The binder covered a surface of helices and loops on a carrier domain-containing protein from Actinomycetes. This surface included a loop bearing glycine, phenylalanine, alanine and proline, a helix with exposed hydrophobic side chains, and a scattering of acidic residues and arginines. All structures and binding outcomes here are in silico predictions from a model's assessment of the interface, not measurements.

Target sequence, possibly one domain of the protein: MTAAMSRDTAETTVRTALRGFAPESYLRAVSEDDSLRATLELDSIDYLTFIERLSAARGARIEEDDYPRLATIRSCVDFLTER

Starting minibinder, 94 residues: SEEKLKELIKNVEDALAEFIRLIREGASEKELDEAAGKTLLAKIRAHNFEPETEEEKEIAEFYRKNEEELLKPLAKYLKLHDKRHGERFERKHQ

In silico complex, binder last:
Amino acid sequence: MTAAMSRDTAETTVRTALRGFAPESYLRAVSEDDSLRATLELDSIDYLTFIERLSAARGARIEEDDYPRLATIRSCVDFLTER
Amino acid sequence: SEEKLKELIKNVEDALAEFIRLIREGASEKELDEAAGKTLLAKIRAHNFEPETEEEKEIAEFYRKNEEELLKPLAKYLKLHDKRHGERFERKHQ
Repeated sequence: MTAAMSRDTAETTVRTALRGFAPESYLRAVSEDDSLRATLELDSIDYLTFIERLSAARGARIEEDDYPRLATIRSCVDFLTER
Repeated sequence: SEEKLKELIKNVEDALAEFIRLIREGASEKELDEAAGKTLLAKIRAHNFEPETEEEKEIAEFYRKNEEELLKPLAKYLKLHDKRHGERFERKHQ
């Protein structure tokens, strides 16, 4: 019923949600498997802000139980492309 | 329940009030970050409540319609915090 977000759209969404935490050249170089919190040195506010941006972009809430799944670009893309 | 939803909304209002008080008193960046984080988490929890009864739906709809204006001070602070993070990160990593 609801169309799943494509992996390309999901990656763009995730990388857009990370804008401002580091220079753009650095953000482009982040590997899909890098820990986002460690690599970008995100504190709790930064991380919650990122999650809120993801929630807004996908049009649905993200449950606190799912936050651990949002650790890397790859896992965020997996999460966003799930039905 | 209706009582749980009202509690979540009250938690937003209480956390916001404390955050605003700290701004007015000139609290440290660390204290403001902590208070802003608590307010943001409270907002998320109120948003994640799934209303079931008509009473709950009405309360949730009213809250959500007024949330943006209520939380403007938080939104402004979060933009500043985000900018500070980016600038500090850039300085640290050249």

The starting design met the target mainly through its second and third helices. On helix 2, binder L40 and I44 lay against target L48, while binder K43 and R45 formed salt bridges with target E52 and E64, respectively. On helix 3, binder H81 and H85 hydrogen-bonded to target D46, and binder F89 rested among target A22, P23, Y26, L40 and E41. Each round applied one or more swaps to the current lead, the best design up to that point.

## Round 1: H47Q, E50I and F62A

Predicted affinity rose with H47Q, E50I and F62A, and this variant became the current lead. In the binder loop after helix 2, E50 had formed a salt bridge with target R61, which isoleucine replaced with nonpolar contact. Binder position 47, on helix 2, went from grazing target R61 to grazing target E52, and position 62, on helix 3, had no persistent contact before or after. The contacts did not reveal which swap mattered.

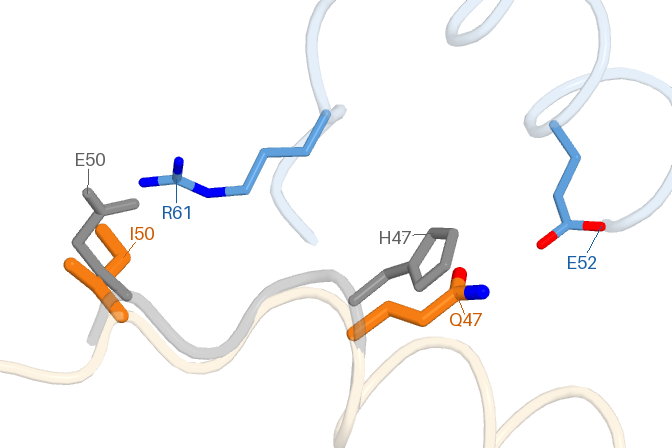
E50I and H47Q with target E52 and R61, with old side chains in gray, new ones in orange and target residues in blue. The close-ups each come from a single predicted structure, whose polar contacts are dashed; the description keeps to bonds found in a majority of the models.

## Round 2: H85K, E90R and H93L

Together, H85K, E90R and H93L on helix 3 were predicted to destabilize the complex severely and were discarded. K85 hydrogen-bonded to the target backbone and paired with target D46, but lacked histidine's close fit against target F21, E41 and L42. R90 lost hold of target P23. L93 reached that proline but gave up hydrogen bonds to target Y26 and E41. Binder H81 also lost its bond to target D46, so the damage could not be assigned to one position.

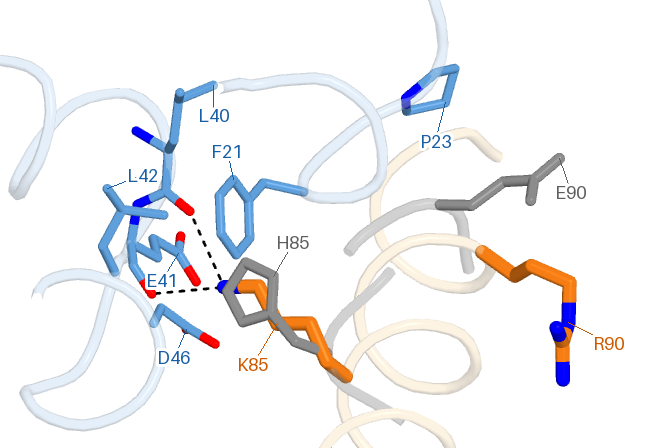
H85K and E90R with target F21, P23, L40, E41, L42 and D46.

## Round 3: G86M

G86M gave a better predicted binder and was carried forward. Glycine at this helix 3 position had only skimmed target G20 and F21, whereas methionine lay across target G20, A22 and P23. Its flexible, nonpolar side chain probably filled vacant space beside this largely hydrophobic loop.

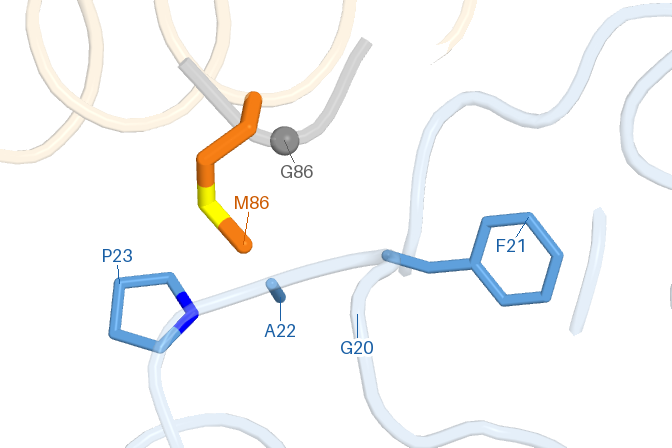
G86M with target G20, F21, A22 and P23.

## Round 4: R45K

With R45K on helix 2, predicted affinity fell, so arginine stayed. Lysine preserved the salt bridge to target E64 but not the additional close contact that arginine had made with it. Positive charge alone therefore seemed insufficient, perhaps because the broad guanidinium group covers a glutamate better than a small amine does.

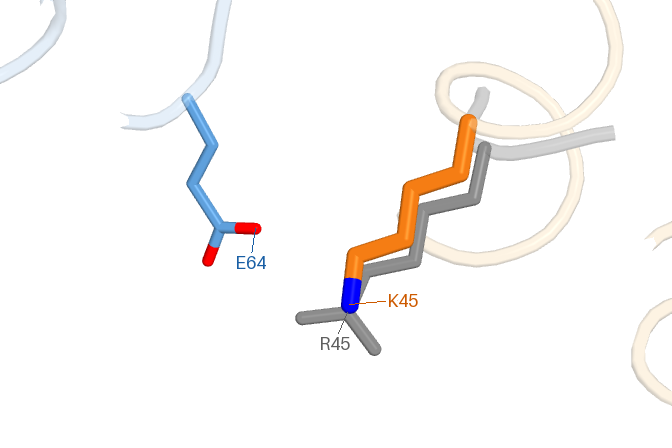
R45K with target E64.

## Round 5: I50Y

The loop swap I50Y was predicted to be tolerated, with no clear gain, and the current lead kept isoleucine. Tyrosine leaned on target R61 as isoleucine had. Elsewhere, binder L78 lost contact with target I45, and binder H93 lost a backbone hydrogen bond to target Y26, at no evident net cost.

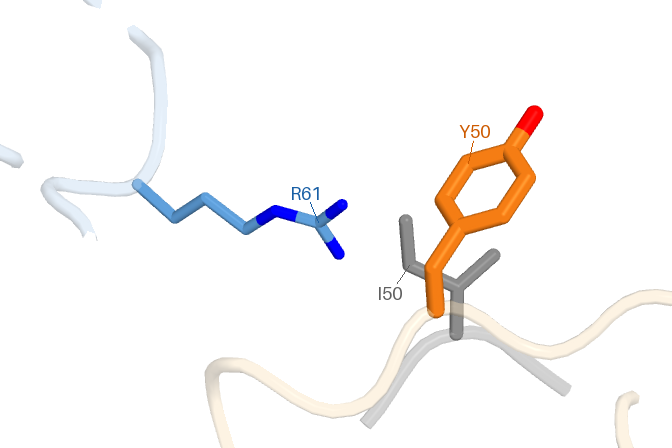
I50Y with target R61.

## Round 6: M86E

M86E underperformed in silico by a wide margin and was dropped. Methionine's coverage of target G20, A22 and P23 gave way to faint contact with target G20 and F21. A carboxylate is costly to remove from water, and these residues offered no compensating charge, which may explain the size of the loss.

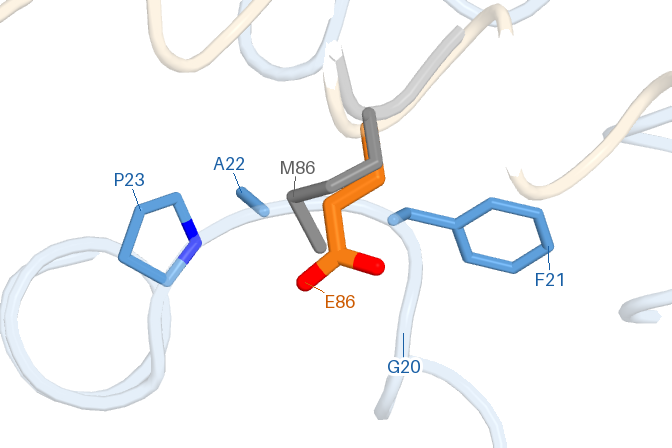
M86E beside target G20, F21, A22 and P23.

## Round 7: D33W, A36Y and I50K

Combining D33W, A36Y and I50K produced a far poorer predicted binder, which was not kept. On helix 2, binder D33 had touched target I45 while lying near the like-charged target D43, and binder A36 had just reached the same isoleucine. Binder I50 had rested on target R61. The variant could not be placed reliably on the target, so its contacts were unknown. Crowding by the new aromatic rings was one possible cause, but no swap was tested alone.

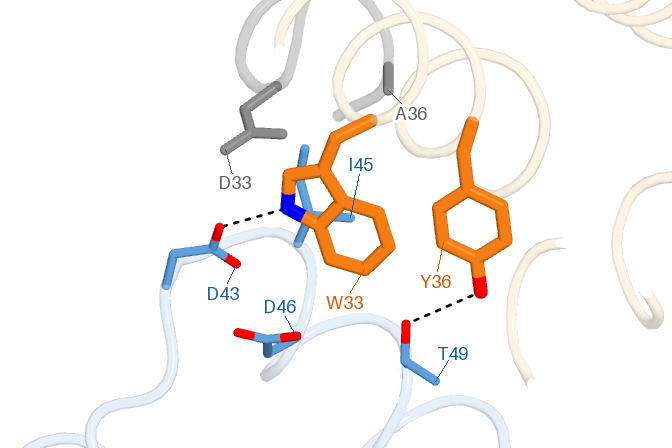
D33W and A36Y with target D43, I45, D46 and T49.

## Round 8: K92N

Predicted affinity held steady with K92N, and the current lead was unchanged. Near the end of helix 3, lysine had lain against target E41 in a salt bridge, while asparagine hardly reached it. That ion pair apparently contributed little, possibly because binder F89 and H93 also engaged this glutamate.

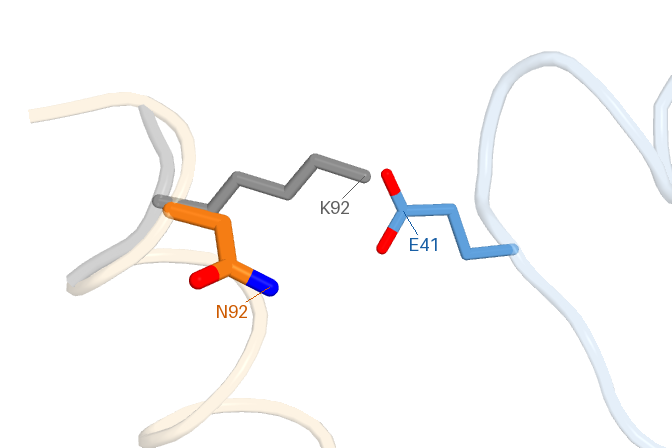
K92N with target E41.

## Round 9: H85I

H85I was predicted to be damaging, and histidine was retained. It had hydrogen-bonded to the backbone of target F21 and L40 while nestling against target F21, E41 and L42. Isoleucine touched target F21 and D46, but its side chain could form no hydrogen bonds. Nearby, binder F89 came away from target L40 and E41, and binder E90 from target P23. The site appeared to need a hydrogen-bond donor, which may also help seat helix 3.

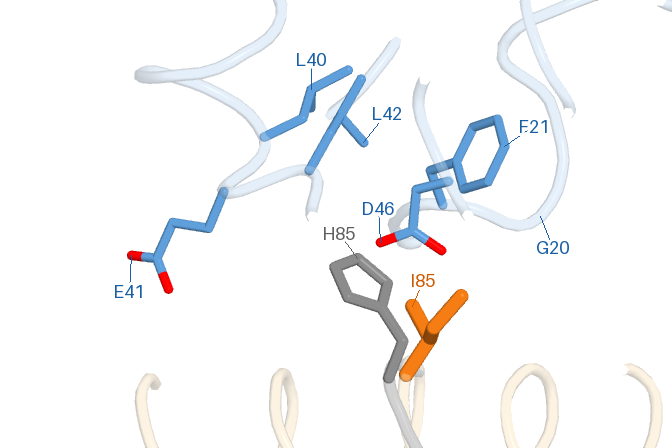
H85I with target G20, F21, L40, E41, L42 and D46.

## Round 10: R45N

R45N lowered predicted affinity and was set aside. The short, neutral asparagine lost the salt bridge to target E64 and kept only marginal contact with it. The backbone hydrogen bond between binder H93 and target Y26 also disappeared. Taken with R45K, this suggested that arginine's reach, charge and shape together suited the site.

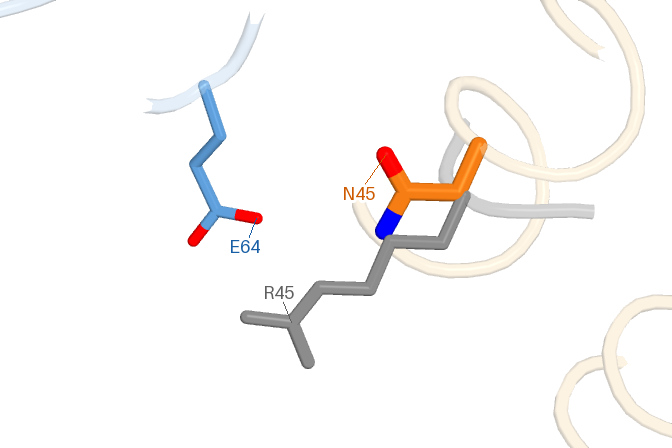
R45N with target E64.

## Round 11: H81V

The helix 3 swap H81V was predicted to destabilize the complex and was not adopted. Valine still met target I45 but could not replace histidine's hydrogen bond to target D43. Binder D82 gained a salt bridge with target R53, while binder I44, L78 and H93 lost interactions with target E52, I45 and Y26, respectively. Histidine probably fitted better because it served both a hydrophobic and an acidic neighbor.

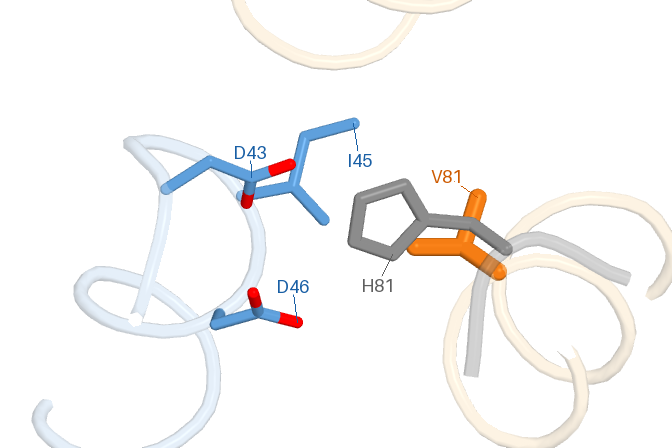
H81V with target D43, I45 and D46.

## Round 12: D33S, L40S and M86R

The variant carrying D33S, L40S and M86R underperformed in silico, leaving the current lead in place. On helix 2, the small serines at positions 33 and 40 retained only glancing contact with target I45 and L48, respectively. Binder R86 hydrogen-bonded to the backbone of target G20 and touched target A22, but no longer covered target P23. Reduced nonpolar contact plausibly outweighed any relief of repulsion near target D43, although the individual effects were not separated.

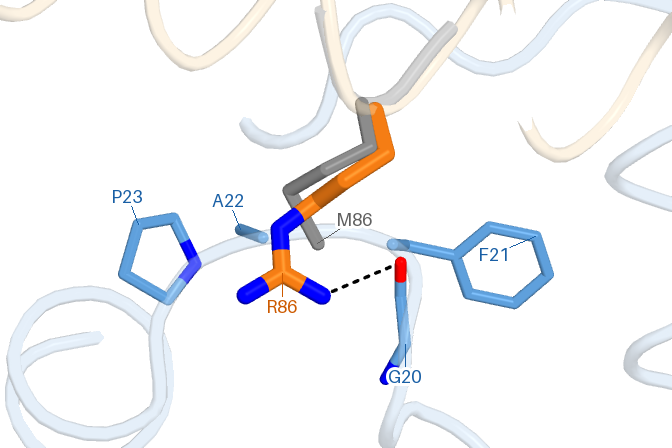
M86R with target G20, F21, A22 and P23.

## Round 13: I44R

I44R yielded a poorer predicted binder and was rejected. From helix 2, isoleucine had sat firmly against target L48 and E52. Arginine brushed target I51, E52, S55, I62 and Y67 without forming a salt bridge. Although binder L40 gained contact with target I45, a compact hydrophobic side chain seemed the better match at position 44.

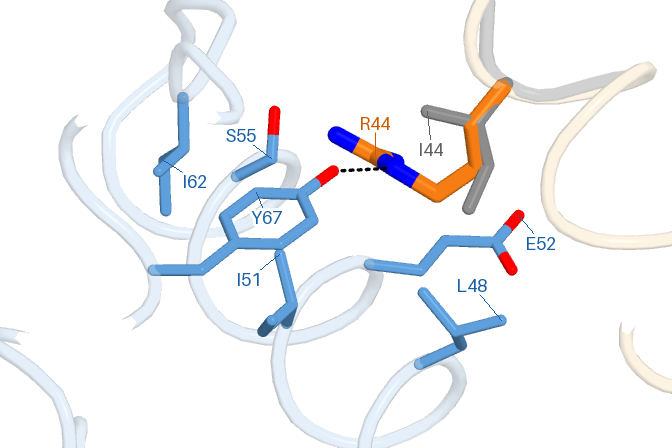
I44R with target L48, I51, E52, S55, I62 and Y67.

## Round 14: D82E

D82E on helix 3 was predicted to be advantageous and joined the current lead. Aspartate had sat close to the like-charged target D46. Glutamate instead formed a salt bridge with target R53 and lay against target G20 and F21, and binder M86 also gained contact with that phenylalanine. The extra methylene probably let the same charge escape a repulsive neighbor and reach a complementary one.

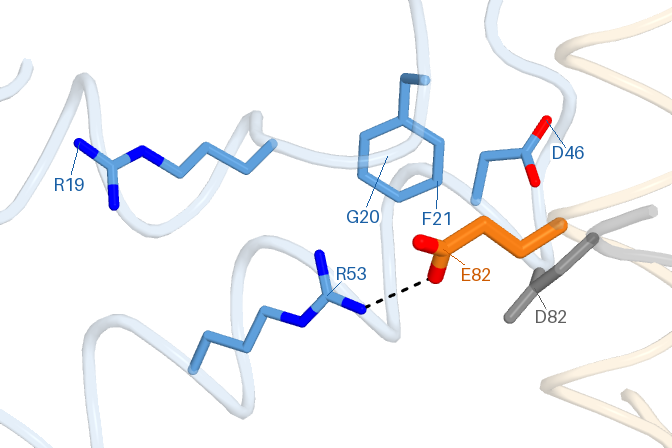
D82E with target R19, G20, F21, D46 and R53.

## Round 15: H85K

On its own, H85K left predicted affinity about the same, so histidine remained. Lysine hydrogen-bonded to the backbone of target L40 and E41, where histidine had used F21 and L40. It also touched target F21 and D46, although binder E82 and M86 lost contact with the phenylalanine. The contrast with isoleucine supported the need for a donor here. The large loss in round 2 may thus have come from the other swaps or their combination with H85K, though the current lead had changed since then.

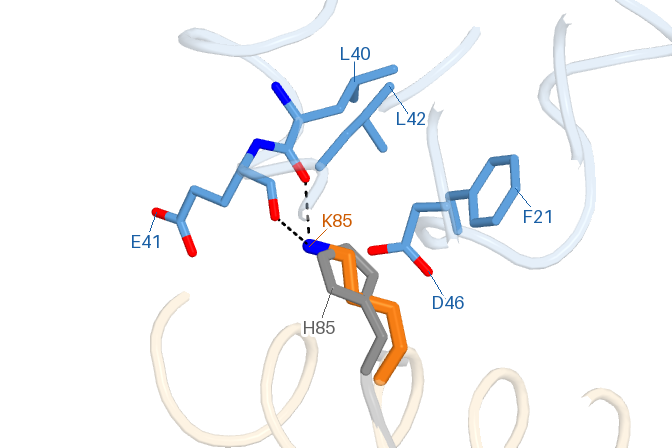
H85K with target F21, L40, E41, L42 and D46.

## Round 16: I50E

The reversion I50E performed on a par with the current lead in silico and was not carried forward. Glutamate kept contact with target R61 and restored the salt bridge. Since glutamate, isoleucine and tyrosine all fared similarly here, the gain in round 1 may have owed more to H47Q or F62A, for reasons their contacts did not show.

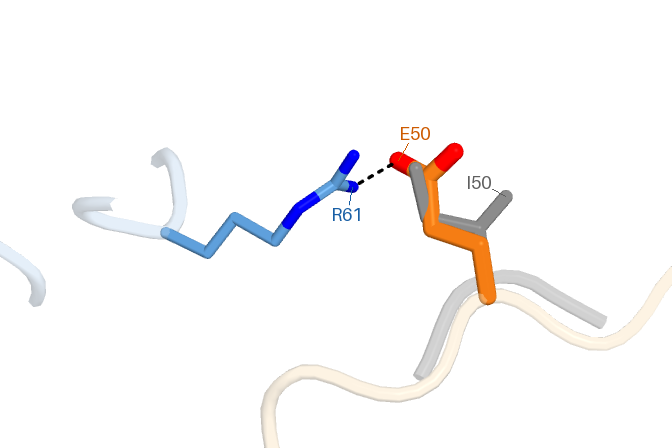
I50E with target R61.

## The final design and the target's preferences

The best design emerged from round 14 and carried H47Q, E50I, F62A, D82E and G86M. It was a far better predicted binder than the starting design, and its interface was modelled with confidence.

Final sequence: SEEKLKELIKNVEDALAEFIRLIREGASEKELDEAAGKTLLAKIRAQNFIPETEEEKEIAEAYRKNEEELLKPLAKYLKLHEKRHMERFERKHQ

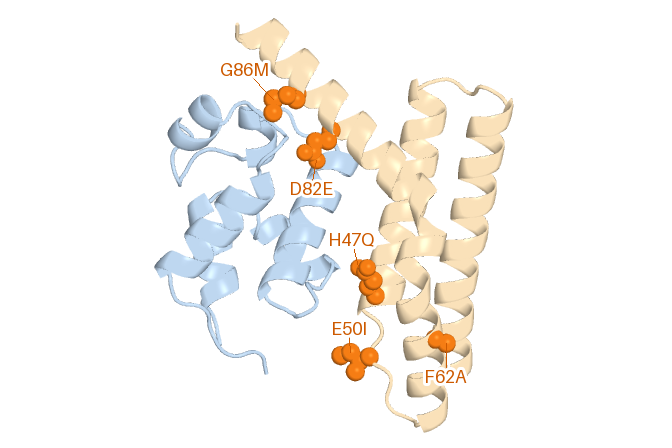
The whole final complex, with the target in pale blue, the binder in pale orange and side chains that differ from the start as orange spheres.

On binder helix 3, the predictions favored methionine at position 86 to cover the target loop from G20 to P23, and glutamate at 82 to reach target R53. They also favored hydrogen-bond donors: histidine at binder position 81, facing target D43 and D46, and histidine or lysine at 85, facing the target backbone around L40. Binder F89 made broad contact nearby but was never varied.

On binder helix 2, the predictions favored isoleucine at 44 against target L48 and arginine at 45 against target E64. Leucine at binder position 40 probably helped as well, although it was changed only in combination. Binder positions 50 and 92 were more permissive, and their salt bridges appeared dispensable.

The predictions argued against glutamate at binder position 86, purely aliphatic residues at 81 or 85, arginine at 44, and lysine or asparagine at 45. Less certainly, they also disfavored arginine at 86, bulky aromatics at 33 and 36, and the pairing of E90R with H93L.